Substitutions in a minibinder against UPF0235 protein A2505_02825

The surface covered by the starting binder spans several strands of the target, a loop near its N-terminus and a short helix, and it mixes hydrophobic side chains with exposed backbone and charged groups. The target is the bacterial UPF0235 protein A2505_02825, and the minibinder has 64 residues. Every structure and outcome here comes from prediction, and none from a binding experiment.

Target sequence: MTYLREQADGASVRLSIHVQPKASRTRLAGLHGEALKLCLTSPPVDGKANAAVIKFFAKLFKIPRAAVILTSGEASRDKRLILAGISAAQAEAVLRPLLNPKLTPHADHEAY

Starting binder sequence: MKIRFKYDKDVELVKVSVREGDKDYITKGNADFKPGVEYNVTVLFLDKNEEVLKTIMFTAKLPQ

In silico complex, binder last:
């Protein structure tokens, strides 16, 4: 998977994120190229956007916000973050149902 | 709070995240750490290619 890369410590993953700004709600909306597409309600390049990305993934993976670390793209739509203490297998198990709506209960009208 | 680490020669960067629970206000510029409060700490050790070589996660509390 190109958006998900296991790190050399075998205990962390890097996520590649593309932020779509000015959406009606915050949600994971499938892929944008090789990155996870995350829709945000705020502009994509200020501190509030970065906090929203961290908050979203901390909640999604049920880990402390301290374990979600933005390593690149603080001023960019294209962001990279580390999920500390999450293996590639764990990340895949969380993300795969959200990227394949046939494997999850029908959500709202939003595409994945 | 001062955090010191011994690390491998391949380490080029150390990134530290310190947060009070899920609060988002702990940064380098916000030096007002409270005694008796528990903070979540994650330390990443990265090589020149930003690959994570090691991760340390712990909680820390300043004495009252």
């Amino acid at each position: 998977m190109t958006y998900l890369r296991e790190q050399a410590d075998g205990a962390s993953v890097r996520l590649s994120i593309h932020v779509q700004p000015k959406a009606s709600r915050t949600r994971l909306a499938g892929l944008h190229g090789e990155a996870l597409k995350l829709c945000l309600t705020s502009p994509p390049v200020d501190g509030k956007a970065n906090a929203a990305v961290i908050k979203f993934f901390a909640k999604l993976f049920k880990i402390p916000r301290a374990a979600v670390i933005l390593t690149s793209g603080e001023a960019s739509r294209d962001k990279r973050l580390i999920l500390a203490g999450i293996s590639a297998a764990q990340a895949e198990a969380v993300l795969r149902p959200l990227l394949n709506p046939k494997l999850t209960p029908h959500a709202d009208h939003e595409a994945y | 709070m001062k955090i010191r680490f011994k690390y491998d020669k391949d380490v080029e960067l150390v990134k530290v995240s310190v947060r009070e629970g899920d609060k988002d206000y702990i940064t380098k510029g916000n030096a007002d750490f409270k005694p008796g409060v528990e903070y979540n700490v994650t330390v990443l050790f990265l090589d020149k290619n930003e690959e994570v070589l090691k991760t340390i996660m712990f909680t820390a509390k300043l004495p009252q």

Each variant is made from the incumbent, the best design so far, and compared with it. All substitutions are in the binder, and the starting design is the first incumbent.

Changing leucine 44 to tyrosine, in strand 4, makes the modelled interface deteriorate sharply. Leu44 rests against the target's Ile69 and Ile82, whereas the tyrosine variant cannot be placed on the target with confidence. A larger, rigid ring with a hydroxyl probably fits poorly against these aliphatic side chains.

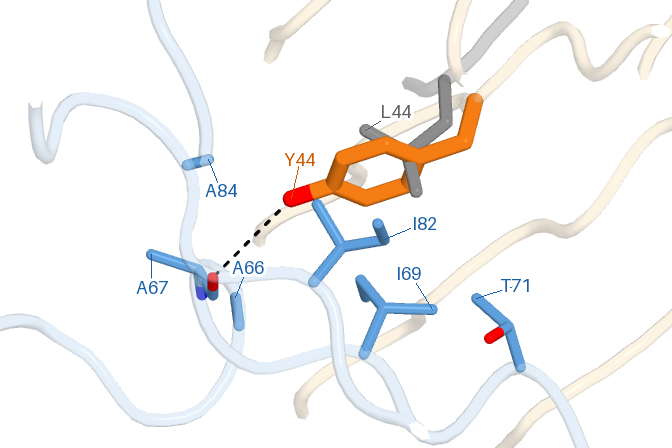
Leucine 44 to tyrosine near the target's Ile69 and Ile82, with the old side chain gray, the new one orange and target residues blue. These views use one predicted model apiece and draw its polar contacts as dashes; the text counts only contacts that most of the models share.

With valine 52 to threonine, in a loop, the modelled interface holds steady. Val52 makes backbone hydrogen bonds to the target's Gln7, Ala8 and Asp9, and its side chain meets Gln7 and Ile82. Threonine, similar in shape, keeps those bonds and trades the Ile82 contact for a further hydrogen bond to Gln7, apparently an even exchange.

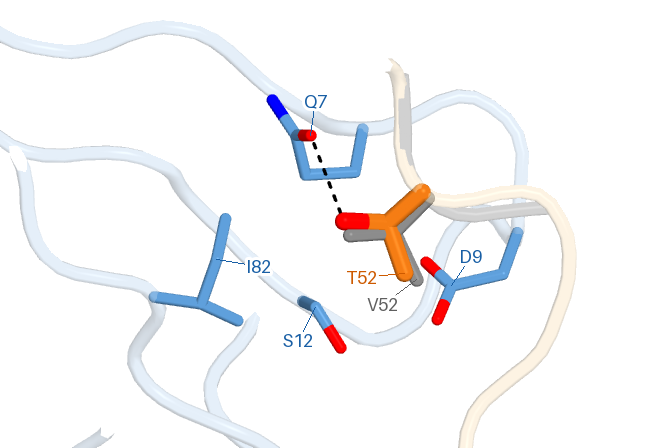
Valine 52 to threonine beside the target's Gln7, Asp9 and Ile82.

Aspartate 24 to glutamate, glutamate 51 to leucine and methionine 57 to leucine together leave the modelled interface about level. Loop position 24 stays peripheral. Leu51, also in a loop, lies against the target's Arg5 and Ala8 but cannot keep glutamate's salt bridge to Arg5. Position 57, in strand 5, moves from the target's Ala84 to Ala66 and Ala67. The binder's Asp22 gains a salt bridge to the target's Arg65, so gains may offset losses.

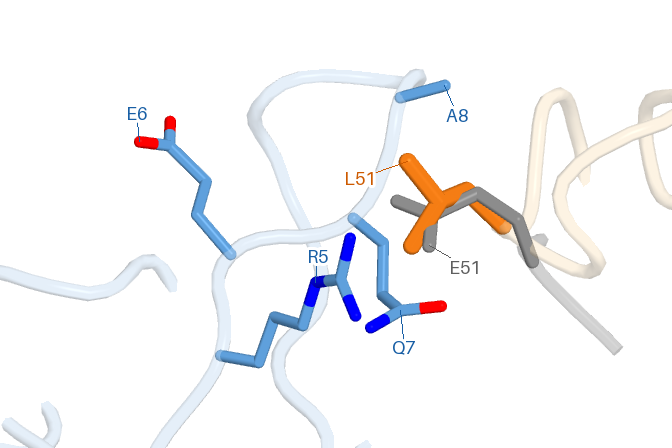
Glutamate 51 to leucine beside the target's Arg5, Gln7 and Ala8.

Aspartate 22 to glutamine, in a loop, makes no real difference to the modelled interface. The backbone hydrogen bond from this position to the target's Arg65 gives way to a glancing contact, and the binder's Lys15 loses its bond to the target's Thr71 backbone. Neither seems essential.

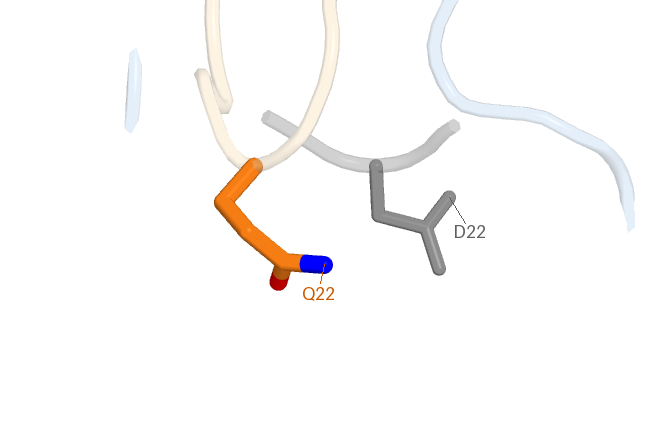
Aspartate 22 to glutamine, with the old binder overlaid on the new pose and no target residue near enough to draw.

When strand 4 takes asparagine 40 to threonine, the modelled interface deteriorates. Asn40 only grazes the target's Pro64 and Ala66, yet the threonine variant has no reliable docking position. Such faint contacts do not explain the result.

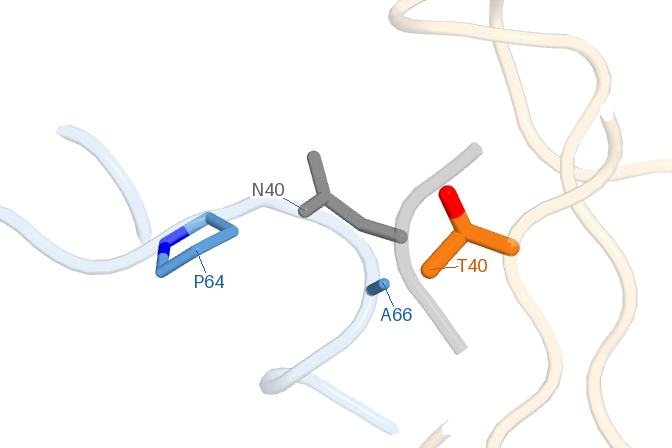
Asparagine 40 to threonine near the target's Pro64 and Ala66.

A variant combines aspartate 24 to tyrosine, leucine 44 to aspartate and glutamate 51 to glutamine, and the modelled interface deteriorates severely. No trustworthy placement emerges. Asp24 had little contact to lose, but aspartate at 44 would put a charge against the target's Ile69 and Ile82, and glutamine at 51 cannot form a salt bridge with its Arg5. The charge at 44 is a plausible culprit, though it is not tested alone.

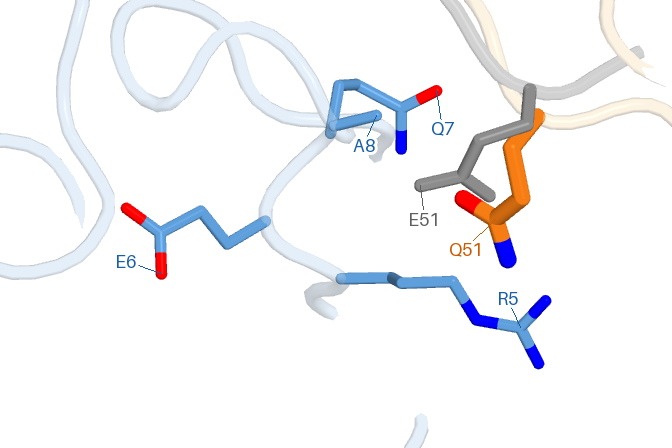
Glutamate 51 to glutamine near the target's Arg5, Gln7 and Ala8.

Serine 17 to phenylalanine, glutamate 51 to leucine and methionine 57 to asparagine leave the modelled interface no better or worse. In strand 2, Ser17 hydrogen bonds to the target's Ala66 backbone, while Phe17 instead lies on Ile69 and Thr71. Leu51 again forfeits the salt bridge, and Asn57 leaves the target's Ala84. The binder repositions, with its Asp22 reaching the target's Arg65 and its Tyr25 reaching Leu70, which may compensate.

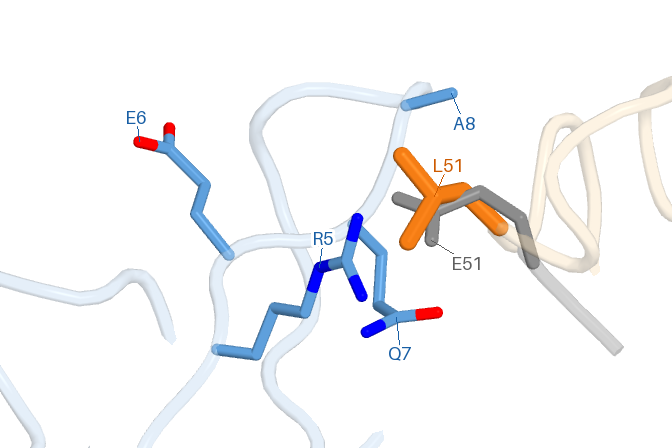
Glutamate 51 to leucine alongside the target's Arg5 and Ala8.

With valine 11 to leucine, lysine 15 to arginine and tyrosine 39 to serine, the modelled interface improves. Loop residue Val11 had no lasting partner, but the longer Leu11 reaches the target's helical Asn50, Ala51 and Ile54, and its backbone bonds to Arg65. In strand 2, Arg15 replaces lysine's bond to the target's Thr71 backbone with a salt bridge to Glu74. Position 39, in strand 4, stays out of contact.

The binder settles differently, bringing its Asp10 to the target's Gly47 and its Leu13 to Ile54, while its Ser17 lets go. The broader footprint probably helps, though no single substitution can take the credit. This variant becomes the incumbent.

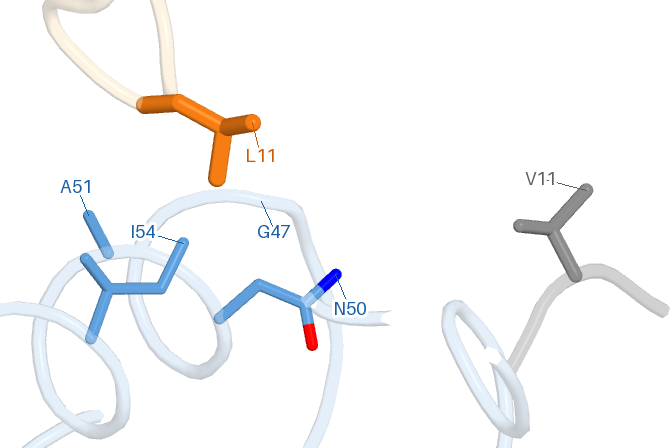
Valine 11 to leucine near the target's Gly47, Asn50, Ala51 and Ile54, with the old binder overlaid on the new pose.

Leucine 53 to lysine, in strand 5, leaves the modelled interface much as it is. Leucine skims the target's Asp9, and lysine skims Ala8 and Asp9 without forming a salt bridge. A nearby opposite charge does not guarantee a pairing.

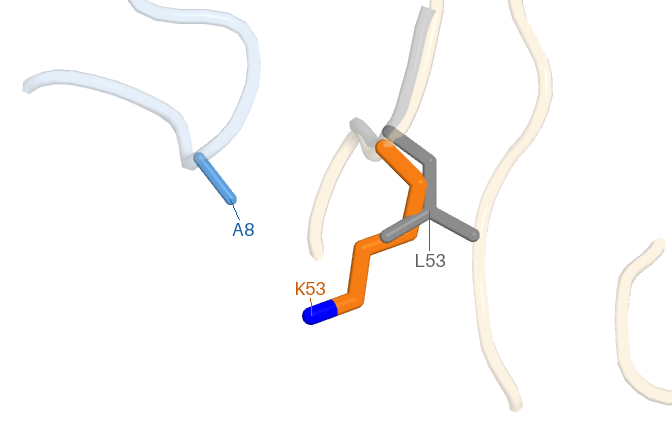
Leucine 53 to lysine beside the target's Ala8.

After leucine 13 to isoleucine, in strand 2, the modelled interface is comparable. The isomer keeps leucine's contact with the target's Arg65 but loses Ile54, and the binder's Leu11 drops its backbone bond to Arg65. These particular contacts appear dispensable.

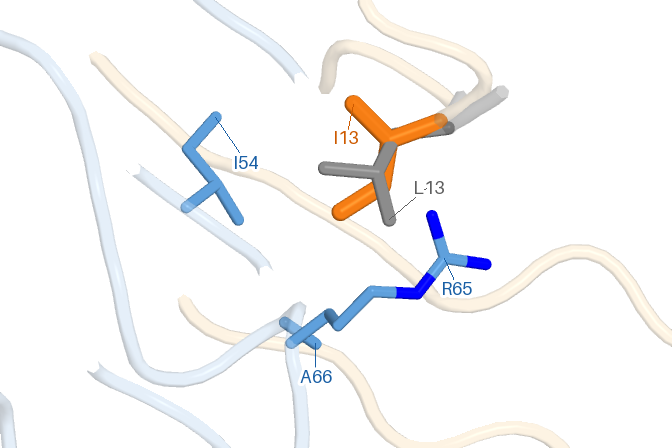
Leucine 13 to isoleucine near the target's Ile54, Arg65 and Ala66.

Valine 52 to arginine causes the modelled interface to deteriorate. Arginine gains a salt bridge to the target's Asp9 and a hydrogen bond to Ser12, but valine's backbone bonds to Gln7, Ala8 and Asp9 disappear. The binder's Glu51 also loses Gln7 and Ala8. Since threonine kept the backbone bonds at no cost, they probably matter more than the added charge pair.

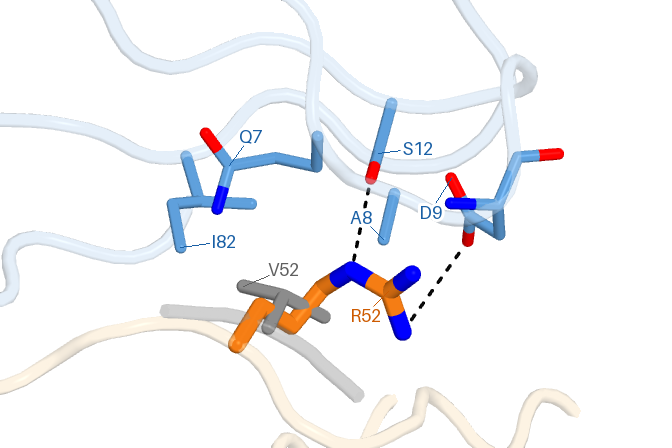
Valine 52 to arginine among the target's Gln7, Ala8, Asp9, Ser12 and Ile82.

Under aspartate 32 to asparagine, leucine 44 to valine and valine 52 to isoleucine, the modelled interface deteriorates. Loop position 32 stays marginal, near the target's Ala66. The shorter Val44 keeps the target's Ile69 but no longer reaches Ile82, and the bulkier Ile52 loses the backbone bonds to Ala8 and Asp9. Either loss could contribute, and both suggest that size matters even among hydrophobic residues.

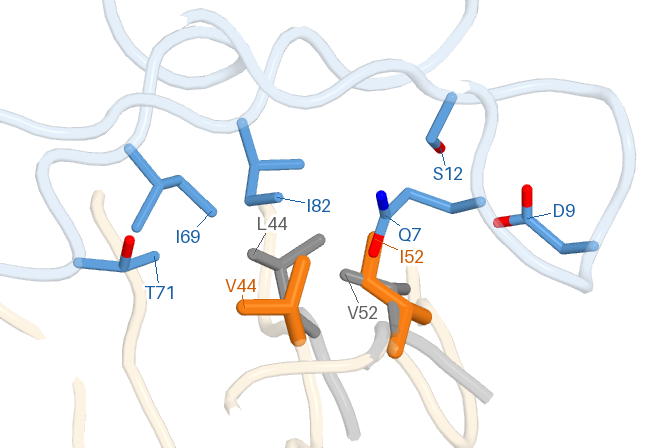
Valine 52 to isoleucine and leucine 44 to valine near the target's Gln7, Asp9, Ile69 and Ile82.

Asparagine 40 to proline improves the modelled interface. In the incumbent, Asn40 rests on the target's Pro64. Proline covers both Pro64 and Ala66, and the binder's Asp32 gains a salt bridge to the target's Arg65. The compact, nonpolar ring may suit this small patch and steady the backbone in a way that threonine, tried in the starting design, does not. Pro40 joins the incumbent.

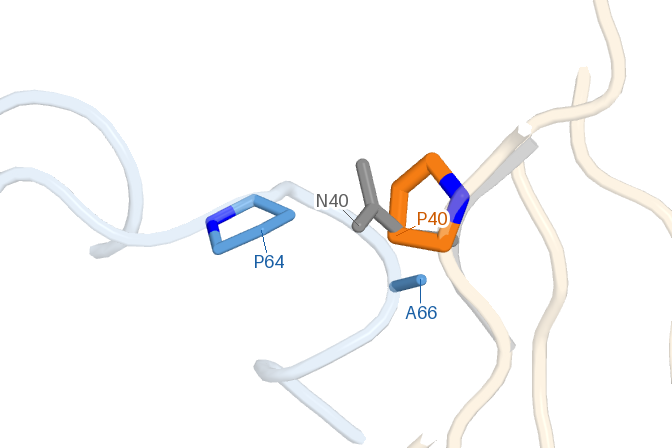
Asparagine 40 to proline beside the target's Pro64 and Ala66.

On changing arginine 15 to glutamate, the modelled interface deteriorates. The salt bridge to the target's Glu74 vanishes, and glutamate finds no stable partner, as expected if like charges repel. The binder's Asp10 and Leu11 also lose contacts with the target's Gly47, Asn50 and Ala51, so Arg15 may help hold that loop in place.

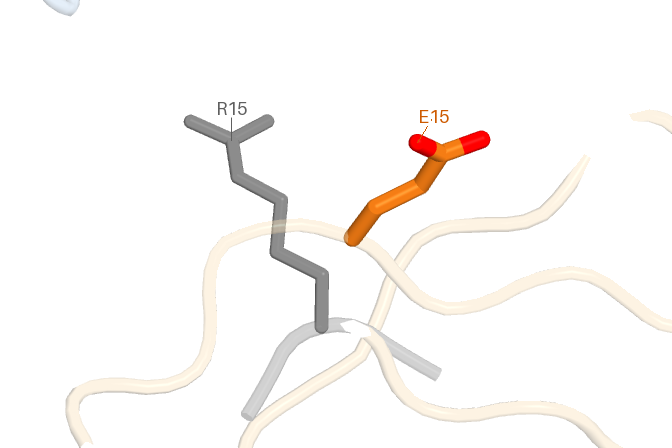
Arginine 15 to glutamate, with the old binder overlaid on the new pose and no target residue within drawing range.

Aspartate 10 to glutamate, in a loop, has little effect on the modelled interface. Both acids lie against the target's Gly47, and this arrangement seems to have room for the extra methylene.

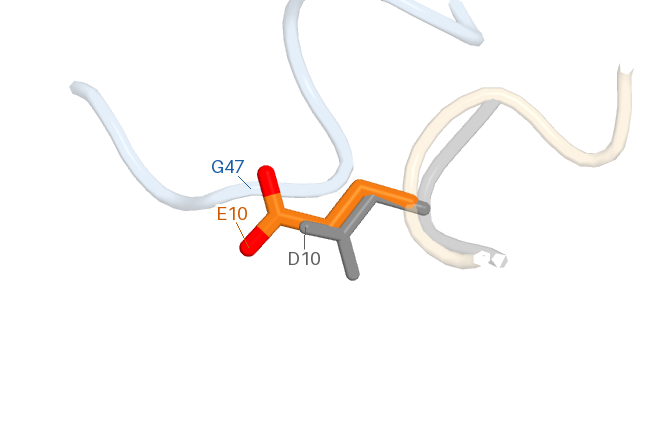
Aspartate 10 to glutamate next to the target's Gly47.

With glutamate 51 to tyrosine, the modelled interface is essentially unchanged. Tyrosine rests against the target's Arg5 and hydrogen bonds to it, replacing the salt bridge and giving up Gln7 and Ala8. As the leucine variants also suggest, Arg5 does not demand an acidic partner.

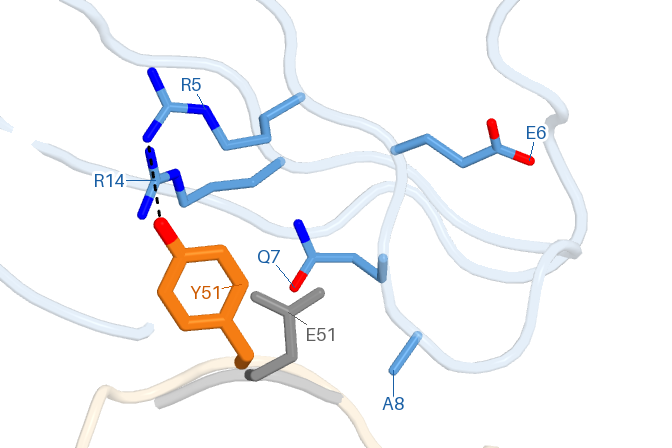
Glutamate 51 to tyrosine near the target's Arg5, Gln7 and Ala8.

Lysine 9 to valine, in a loop, improves the modelled interface. Neither residue makes sustained contact with the target, but the binder's neighbouring residues rearrange. Leu11 exchanges its packing against the target's Asn50 and Ala51 for a backbone hydrogen bond to Asn50 and contact with Glu74. Glu12 comes to rest on the target's Gly47, and Asp10 now bonds to Gly47 backbone to backbone. The effect is presumably indirect, perhaps because branched valine restricts the loop's shape. Val9 is carried into the incumbent.

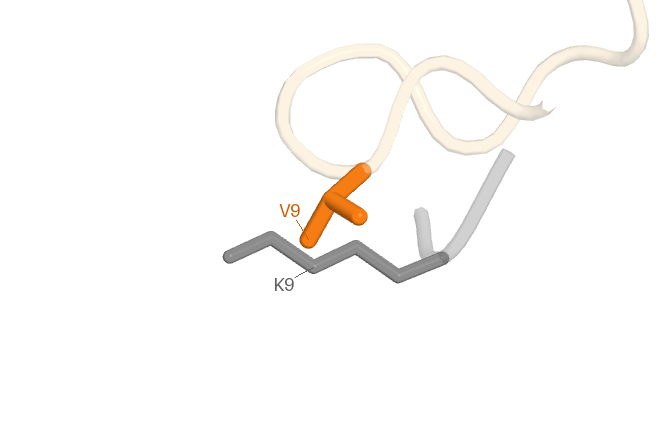
Lysine 9 to valine, with no target residue close enough to draw.

Aspartate 10 to glutamate is tried on this incumbent, and the modelled interface deteriorates. Glutamate still touches and hydrogen bonds to the target's Gly47, but the bond between the two backbones is gone. The binder's Leu11 and Glu12 lose their new contacts, and Leu11 returns toward the target's Ile54 and Arg65. A substitution tolerated earlier seems to upset the rearranged loop.

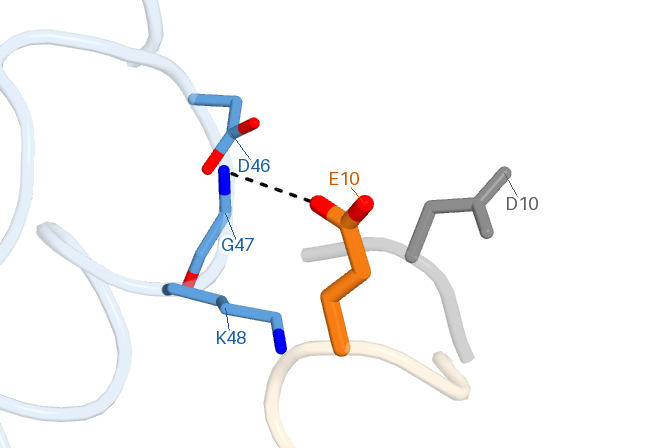
Aspartate 10 to glutamate near the target's Asp46, Gly47 and Lys48, with the old binder overlaid on the new pose.

Leucine 53 to lysine is also repeated, and the modelled interface deteriorates. As before, position 53 only brushes the target around Asp9. The binder's Asp10, Leu11 and Glu12, however, slip back toward their earlier arrangement. That may account for the loss, though the local contacts do not explain why it happens.

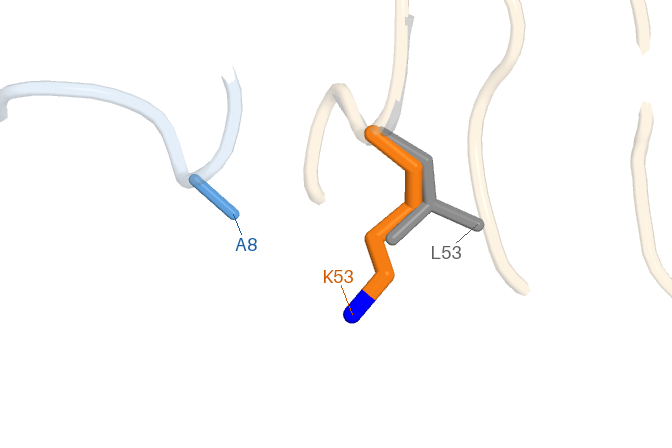
Leucine 53 to lysine near the target's Ala8.

The best design overall carries lysine 9 to valine, valine 11 to leucine, lysine 15 to arginine, tyrosine 39 to serine and asparagine 40 to proline. Its modelled interface is greatly improved over the start and is predicted with confidence.

Best binder sequence: MKIRFKYDVDLELVRVSVREGDKDYITKGNADFKPGVESPVTVLFLDKNEEVLKTIMFTAKLPQ

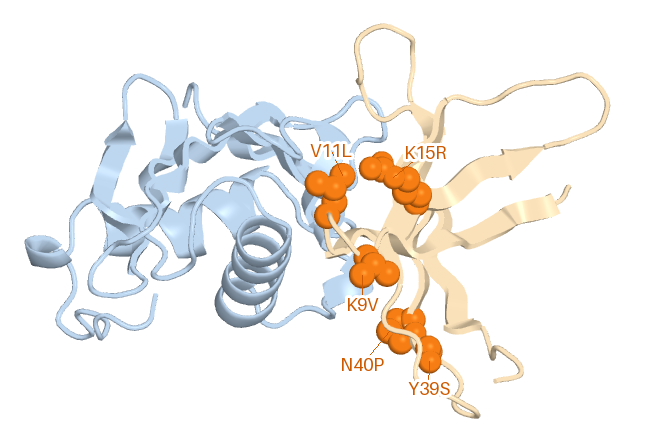
The whole final complex, with the target pale blue, the binder pale orange and side chains that differ from the start as orange spheres.

For this target, the predictions favor leucine at binder position 44, against the target's Ile69 and Ile82, and a compact valine or threonine at 52 that preserves backbone bonds to the target's Gln7, Ala8 and Asp9. They favor proline at 40, over the target's Pro64 and Ala66, and arginine at 15, opposite its Glu74. The binder's Val9, Asp10 and Leu11 work well together, presenting backbone to the target's Gly47 and Asn50. In support, the binder's Asn30 and Thr42 hydrogen bond to the target's backbone around Ala66, and its Glu50 pairs with the target's Arg80, though none of these is varied. Position 51 accepts several kinds of side chain against the target's Arg5.

The predictions disfavor tyrosine at 44, threonine at 40, arginine at 52 and glutamate at 15. Aspartate or valine at 44 and isoleucine at 52 are suspect, but appear only in combinations. With Val9 present, the predictions also argue against glutamate at 10 and lysine at 53, so a substitution that is neutral in one design needs checking again in another.